# A nanobody against a DUF3942 domain-containing protein

Our target is a DUF3942 domain-containing protein. The site we are looking at combines a helical face, a neighboring strand and the loop that follows it.

Here is the target sequence: MKKVDFRFEFTTKLKEYLDDEKDEKIIKDGHRDVIFHYLYALETEIGVVKNPNFTFFASGRRSHIVLENVEFKTEVNVKSNIIEITKIVDNVAIPLDTIVAKDRELFALGRNEKFSVQILEQYLFDTFGEKLGLK

And here is the starting nanobody, our binder: QVQLVESGGGLVQPGGSLRLSCAASGFTFSDYLMTWVRQAPGKGPEWIATILFKGNAHYADSTKGRFTISRDNAKNTLYLQMTSLKPEDTALYYCARAPYYSRGKPGEDYRGPGTQVTVSS

Co-folded model of the target and the binder:
């Protein structure tokens, strides 16, 4: 194997094996098509809120919901091909979970299971449940 | 060099139909919410419809049931199918892109020049 051919073949095959481009698509589409879609639907059910202590922001790559001193945040980290799920209380960030691409699907590492809307709802409960008096 | 270019407007009789198109270039179309907005002479802009990244759509009450927003991400094109047109629908129609949704509305960051729709006998 010629030296130039080896470098090209090695890097090409390693990239295919790592499947970074497929994982990136799974992560980006997952946030855009599952997380954003759910949060958008949730906000439309809440309706127009005039209270300045409540904010809602969602995009294809990140979201945050703020109620007073408590914030729920999701963010695609393209460098690591993950979705970071964070609770923020009084400006202190508390990681809730990391979502990765596994077996061509979204997988919640902190729960060791396939990501689902039910898990997203559990993150929202963990973030806002006490403040809203749920349970 | 983001571009949005609308087409398909014109003069139409009441009860008629038109299909507007919005050709997008210079950005990754599928990463944006897309919106149709209209502005009649002497009035402020009026939101008509928003379509999400995957094609779910939301409509203003004034056009619900008569207008249909759709997108073809492979062709980088947004559409507005208008039916049962009324004189009140006369306006400049433009598309806008929005990278996010916040405080009950899309965060529009770029819009096209618009296409004129005139509904008159």

Numbering is sequential along each chain, with no antibody scheme. The target's helical face presents Arg32, Asp33, Phe36, His37, Tyr40, Glu43 and Thr44. Its strand runs from Phe54 to Ala58, and its loop from Ser59 to Arg61.

Every structure and outcome here is a computational estimate, and none has been measured. We compare each design with the best one so far, which I'll call the reference.

## CDR3 and the target strand

We begin with Y100I, and the computed result is far weaker binding. The binder's Tyr100 lies against target Phe57 and Ser59, whereas with isoleucine the nanobody cannot be placed reliably. A short, branched side chain probably cannot replace the ring's broad surface. We keep tyrosine.

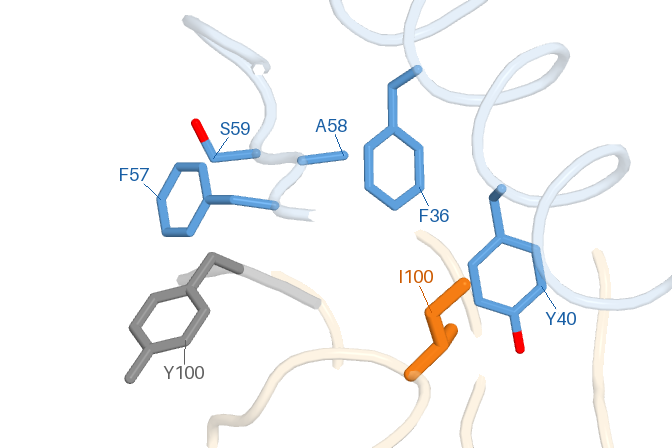
Y100I laid onto the earlier pose, with the old side chain gray, the new one orange, and target Phe36, Tyr40, Phe57, Ala58 and Ser59 blue. The close-ups each come from a single predicted structure, whose polar contacts are dashed; a bond that most other predictions lack is treated as absent in the text.

Next is R103N, and the predicted verdict is beneficial. The binder's Arg103 makes a backbone-to-backbone hydrogen bond with target Phe56. Asparagine keeps it and adds a bond from its side chain to the Phe56 backbone, so the short amide seems well suited to the strand's edge. This design becomes the reference.

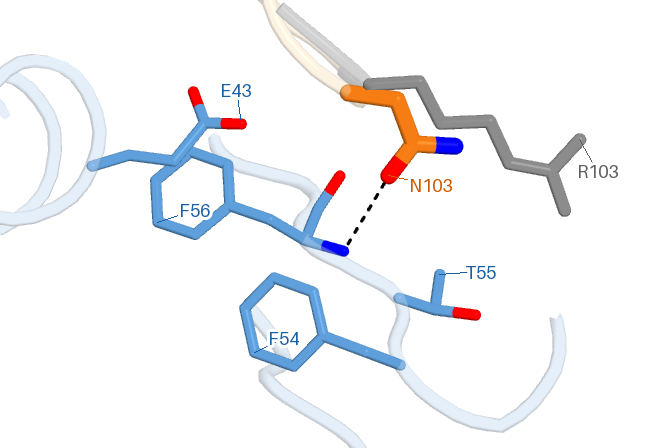
R103N beside target Glu43, Phe54, Thr55 and Phe56.

Y101D is predicted to be strongly unfavorable for binding. The binder's Tyr101 nestles among target Phe36, Tyr40, Glu43 and Phe56, while its backbone hydrogen-bonds to that of Ala58. Aspartate yields no dependable complex. It likely leaves that largely aromatic space unfilled and brings negative charge near Glu43. Tyrosine stays.

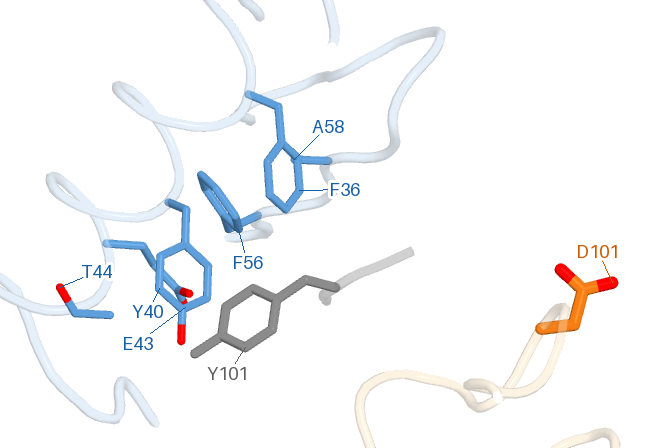
Y101D laid onto the earlier pose, among target Phe36, Tyr40, Glu43, Thr44, Phe56 and Ala58.

## Around target Arg32 and the loop

Here D31S, in CDR1, sharply lowers predicted binding. The binder's Asp31 forms a salt bridge with target Arg32, which neutral serine cannot do. That loss is a plausible cause, although the variant's position is too uncertain to inspect. We keep aspartate.

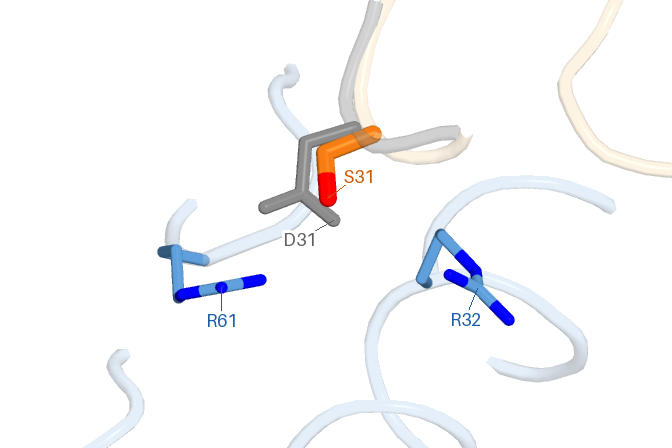
D31S laid onto the earlier pose, near target Arg32 and Arg61.

For P99V, in CDR3, we compute much weaker binding. The binder's Pro99 only grazes target Ser59 and Gly60, and the valine design has no trustworthy placement, so contacts don't explain the drop. Perhaps proline's constrained backbone positions the two tyrosines that follow it. Proline remains.

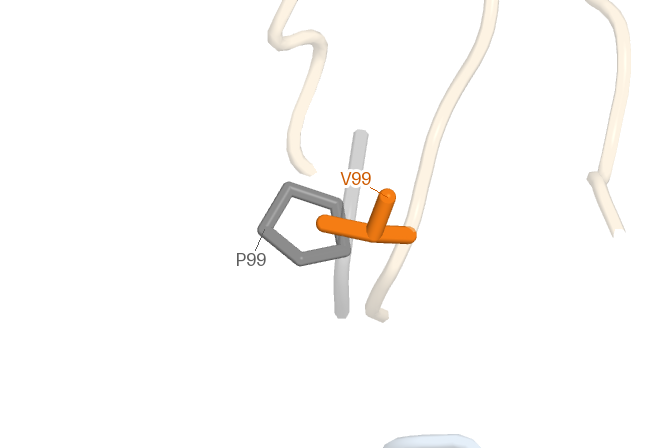
P99V, with no target residue close enough to be drawn.

For D31N, the modelled verdict is detrimental. Asparagine resembles the binder's Asp31 in shape but lacks the charge for a salt bridge to target Arg32, and no reliable arrangement emerges. The setback is smaller than with serine, yet both neutral replacements lose, suggesting that charge matters. The reference holds.

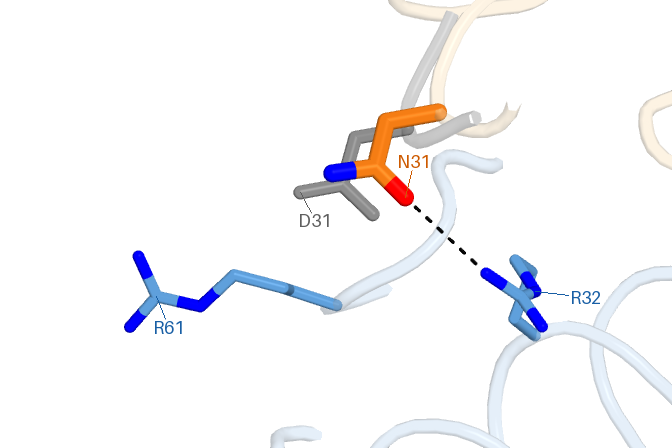
D31N with target Arg32 and Arg61.

## Across the helical face

P106F, in CDR3, is predicted to be favorable for binding. The binder's Pro106 has no consistent contact with the target, while phenylalanine rests against target Tyr40. Elsewhere, binder Leu52, Phe53 and Lys54 gain contact with target His37, though Leu52 loses target Phe36 and binder Gly104 loses its backbone hydrogen bond to target Glu43. The added packing plausibly outweighs those losses. We carry Phe106 forward with Asn103.

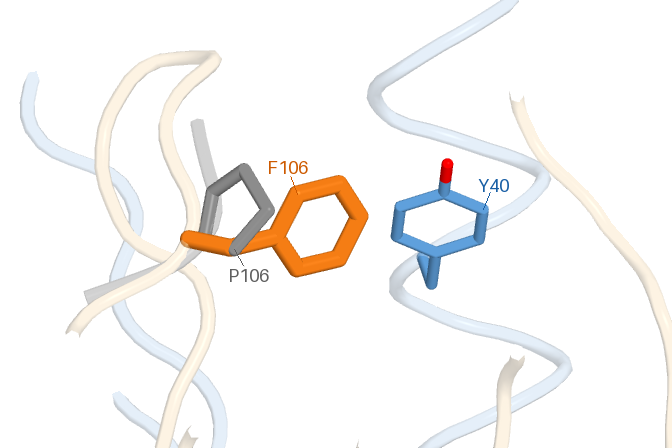
P106F beside target Tyr40.

Here S30D, in CDR1, keeps modelled binding about steady. Serine and aspartate both just skim target Arg32, so the added charge finds no salt bridge. Binder Phe53 loses contact with target His37, apparently at little cost. We stay with serine.

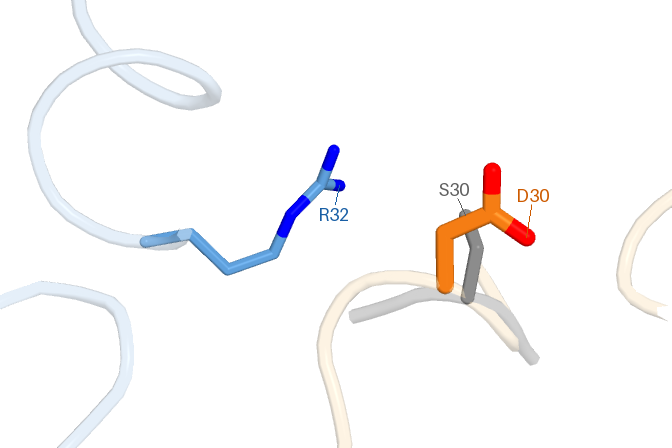
S30D near target Arg32.

For F53W, in CDR2, the computation gives essentially unaltered binding. The binder's Phe53 contacts target Arg32, Phe36, His37 and Gly60, and tryptophan retains all but His37. Binder Leu52 trades target His37 and Tyr40 for Phe36, which binder Leu33 releases. Meanwhile, binder Asp31 gains a salt bridge to target Lys28, and binder Lys54 approaches the like-charged target Lys25. These shifts may roughly cancel, and we keep phenylalanine.

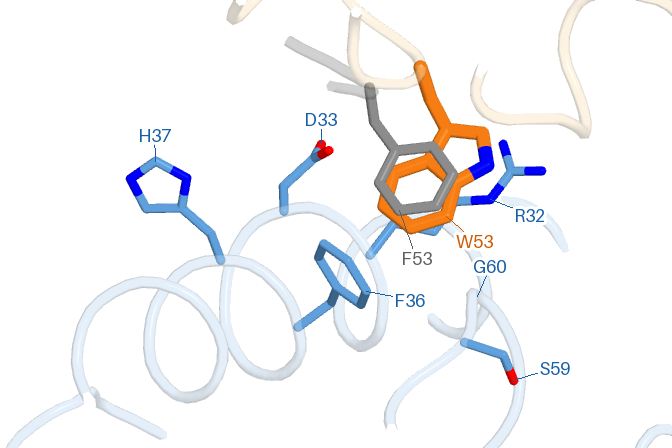
F53W among target Arg32, Asp33, Phe36, His37, Ser59 and Gly60.

Now take L52T, where the predicted verdict is strongly detrimental. The binder's Leu52 sits against target His37 and Tyr40. Threonine touches both, adds Phe36 and even hydrogen-bonds to His37, but binder Tyr101 loses its contact with target Phe36. Leucine's nonpolar shape may fit this patch better, and we retain it. Notice that extra contacts need not mean a better design.

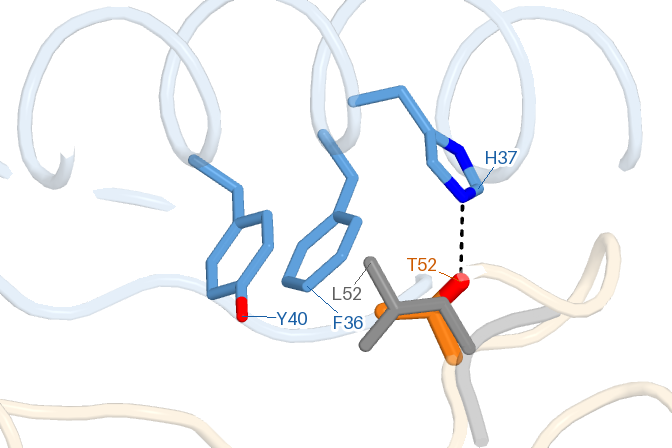
L52T facing target Phe36, His37 and Tyr40.

S30R is predicted to be roughly neutral for binding. Where the binder's Ser30 brushes target Arg32, arginine puts positive charge near both Arg32 and target Lys25. You might expect repulsion, but a flexible side chain at the rim can probably stay solvated. The reference is unchanged.

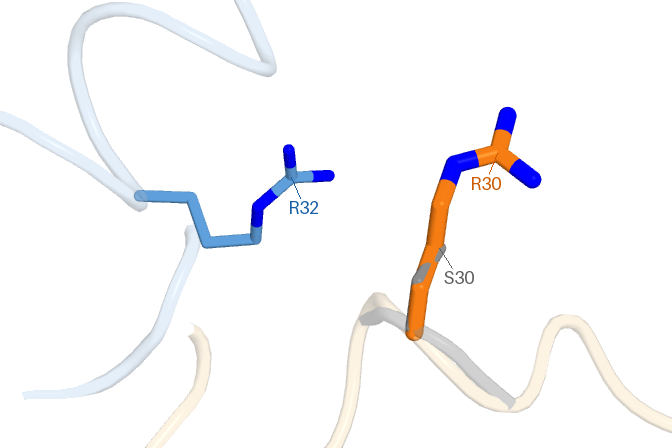
S30R near target Arg32.

Here H58K, in CDR2, raises predicted binding. In the reference, the binder's His58 makes only glancing contact with target Tyr40, and lysine does the same. The contacts leave this gain unexplained. Lys58 joins Asn103 and Phe106 in the new reference.

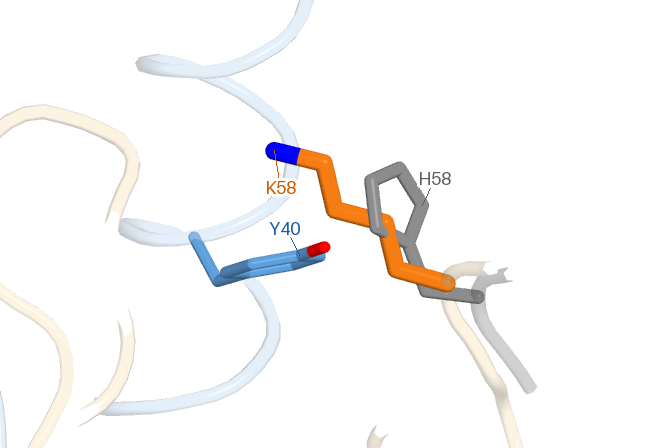
H58K beside target Tyr40.

For L52F, computed binding is far weaker. The binder's Leu52 now meets target Phe36, His37 and Tyr40, and phenylalanine gives up His37. Binder Tyr100 also loses target Ser59, while the backbone of binder Ser30 gains a hydrogen bond to target Arg32. Since smaller, polar threonine and bulkier phenylalanine both do badly, this spot appears to need a close nonpolar fit. Leucine stays.

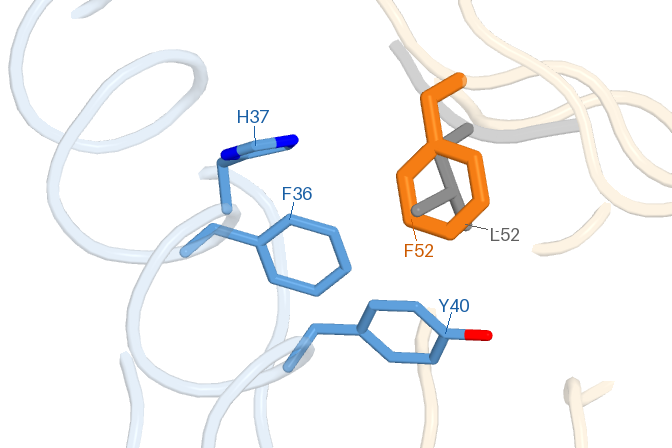
L52F facing target Phe36, His37 and Tyr40.

S30D comes up again, now with Lys58 present, and the computed verdict is inconsequential. Aspartate, like the binder's Ser30, scarcely reaches target Arg32. That fits a peripheral position tolerant of either charge, and we keep serine.

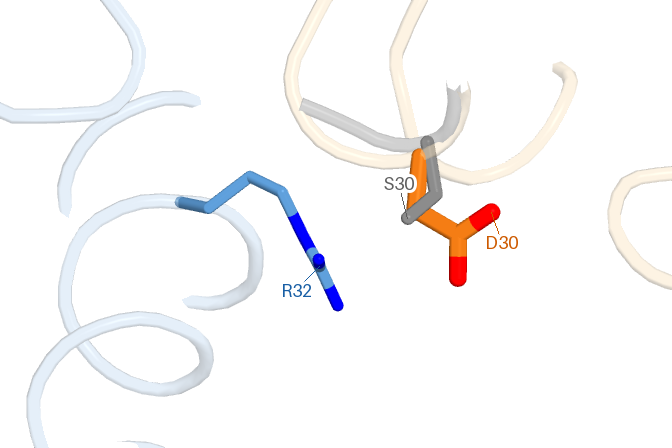
S30D alongside target Arg32.

F106H is predicted to be highly unfavorable for binding. The binder's Phe106 presses against target Tyr40, and histidine replaces that packing with a hydrogen bond. Such a bond competes with water and may be poor compensation for lost nonpolar contact. We retain phenylalanine.

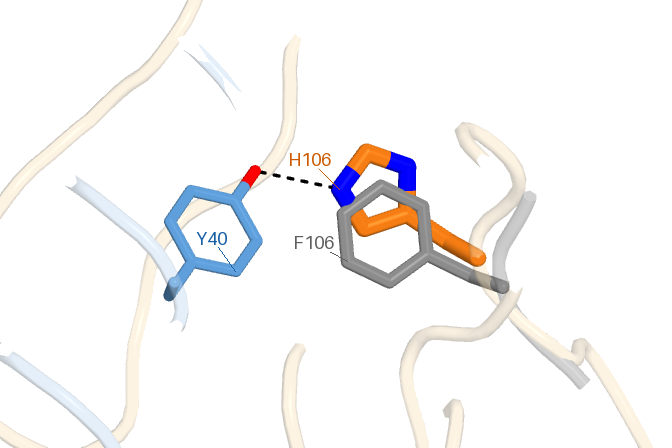
F106H beside target Tyr40.

Here F106M lowers expected binding, though less severely than histidine. Methionine has no lasting target contact where the binder's Phe106 meets target Tyr40, and binder Leu52 loses target His37. Hydrophobicity alone seems insufficient, with a flat, nonpolar ring fitting better than a flexible chain. The reference stands.

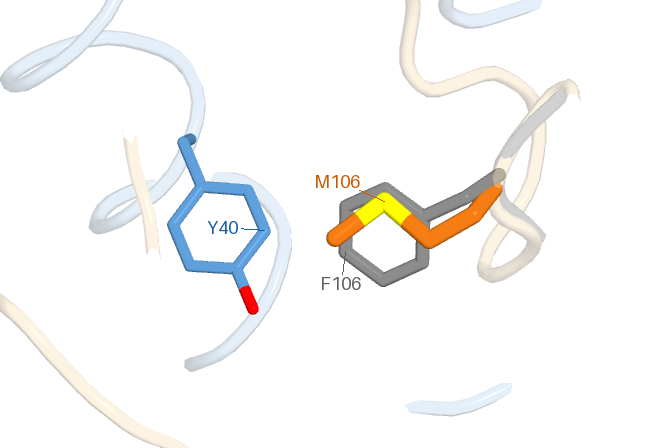
F106M beside target Tyr40.

For F53I, we compute far weaker binding. The binder's Phe53 spans target Arg32, Phe36, His37 and Gly60, and with isoleucine the complex cannot be modelled with confidence. Because tryptophan is tolerated, I infer that a broad aromatic side chain helps bridge helix and loop. We keep phenylalanine.

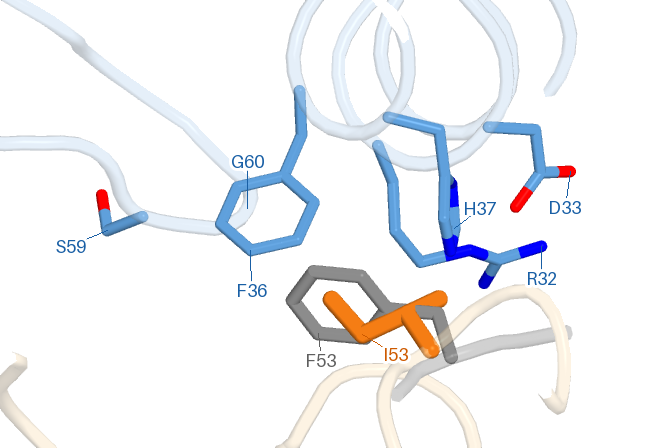
F53I laid onto the earlier pose, among target Arg32, Asp33, Phe36, His37, Ser59 and Gly60.

## The whole interface

The best design in this series is H58K+R103N+P106F. Its predicted binding is far better than the start's, and its modelled interface carries moderate confidence.

Here is its sequence: QVQLVESGGGLVQPGGSLRLSCAASGFTFSDYLMTWVRQAPGKGPEWIATILFKGNAKYADSTKGRFTISRDNAKNTLYLQMTSLKPEDTALYYCARAPYYSNGKFGEDYRGPGTQVTVSS

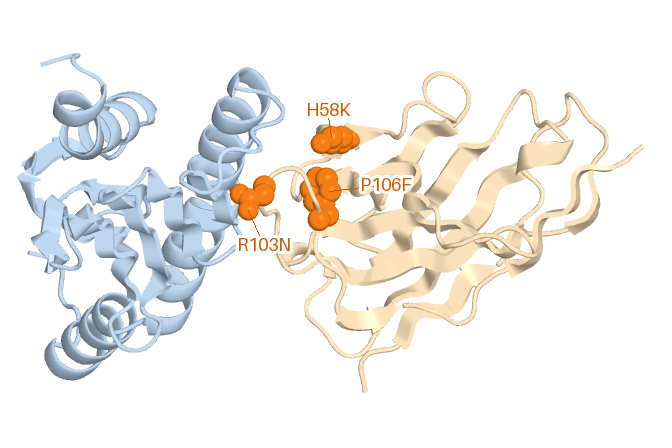
The final complex, with the target pale blue, the binder pale orange and the side chains changed by H58K+R103N+P106F as orange spheres.

So what does this target want from a binder? Along its strand, the predictions favor the binder's aromatic Tyr100 and Tyr101, preceded by Pro99, with a short amide at Asn103 to hydrogen-bond to the target backbone. Against its helix, they favor a binder with negative charge at position 31, leucine at 52, an aromatic ring at 53 and phenylalanine at 106. They also prefer lysine to histidine at 58, for unclear reasons, while position 30 accepts serine, aspartate or arginine.

The same predictions argue against neutralizing the binder's Asp31, replacing Pro99, resizing Leu52 or removing the rings at 53, 100, 101 and 106. And on this aromatic helical face, they favor well-fitted nonpolar side chains over polar replacements, even those that bring a new hydrogen bond.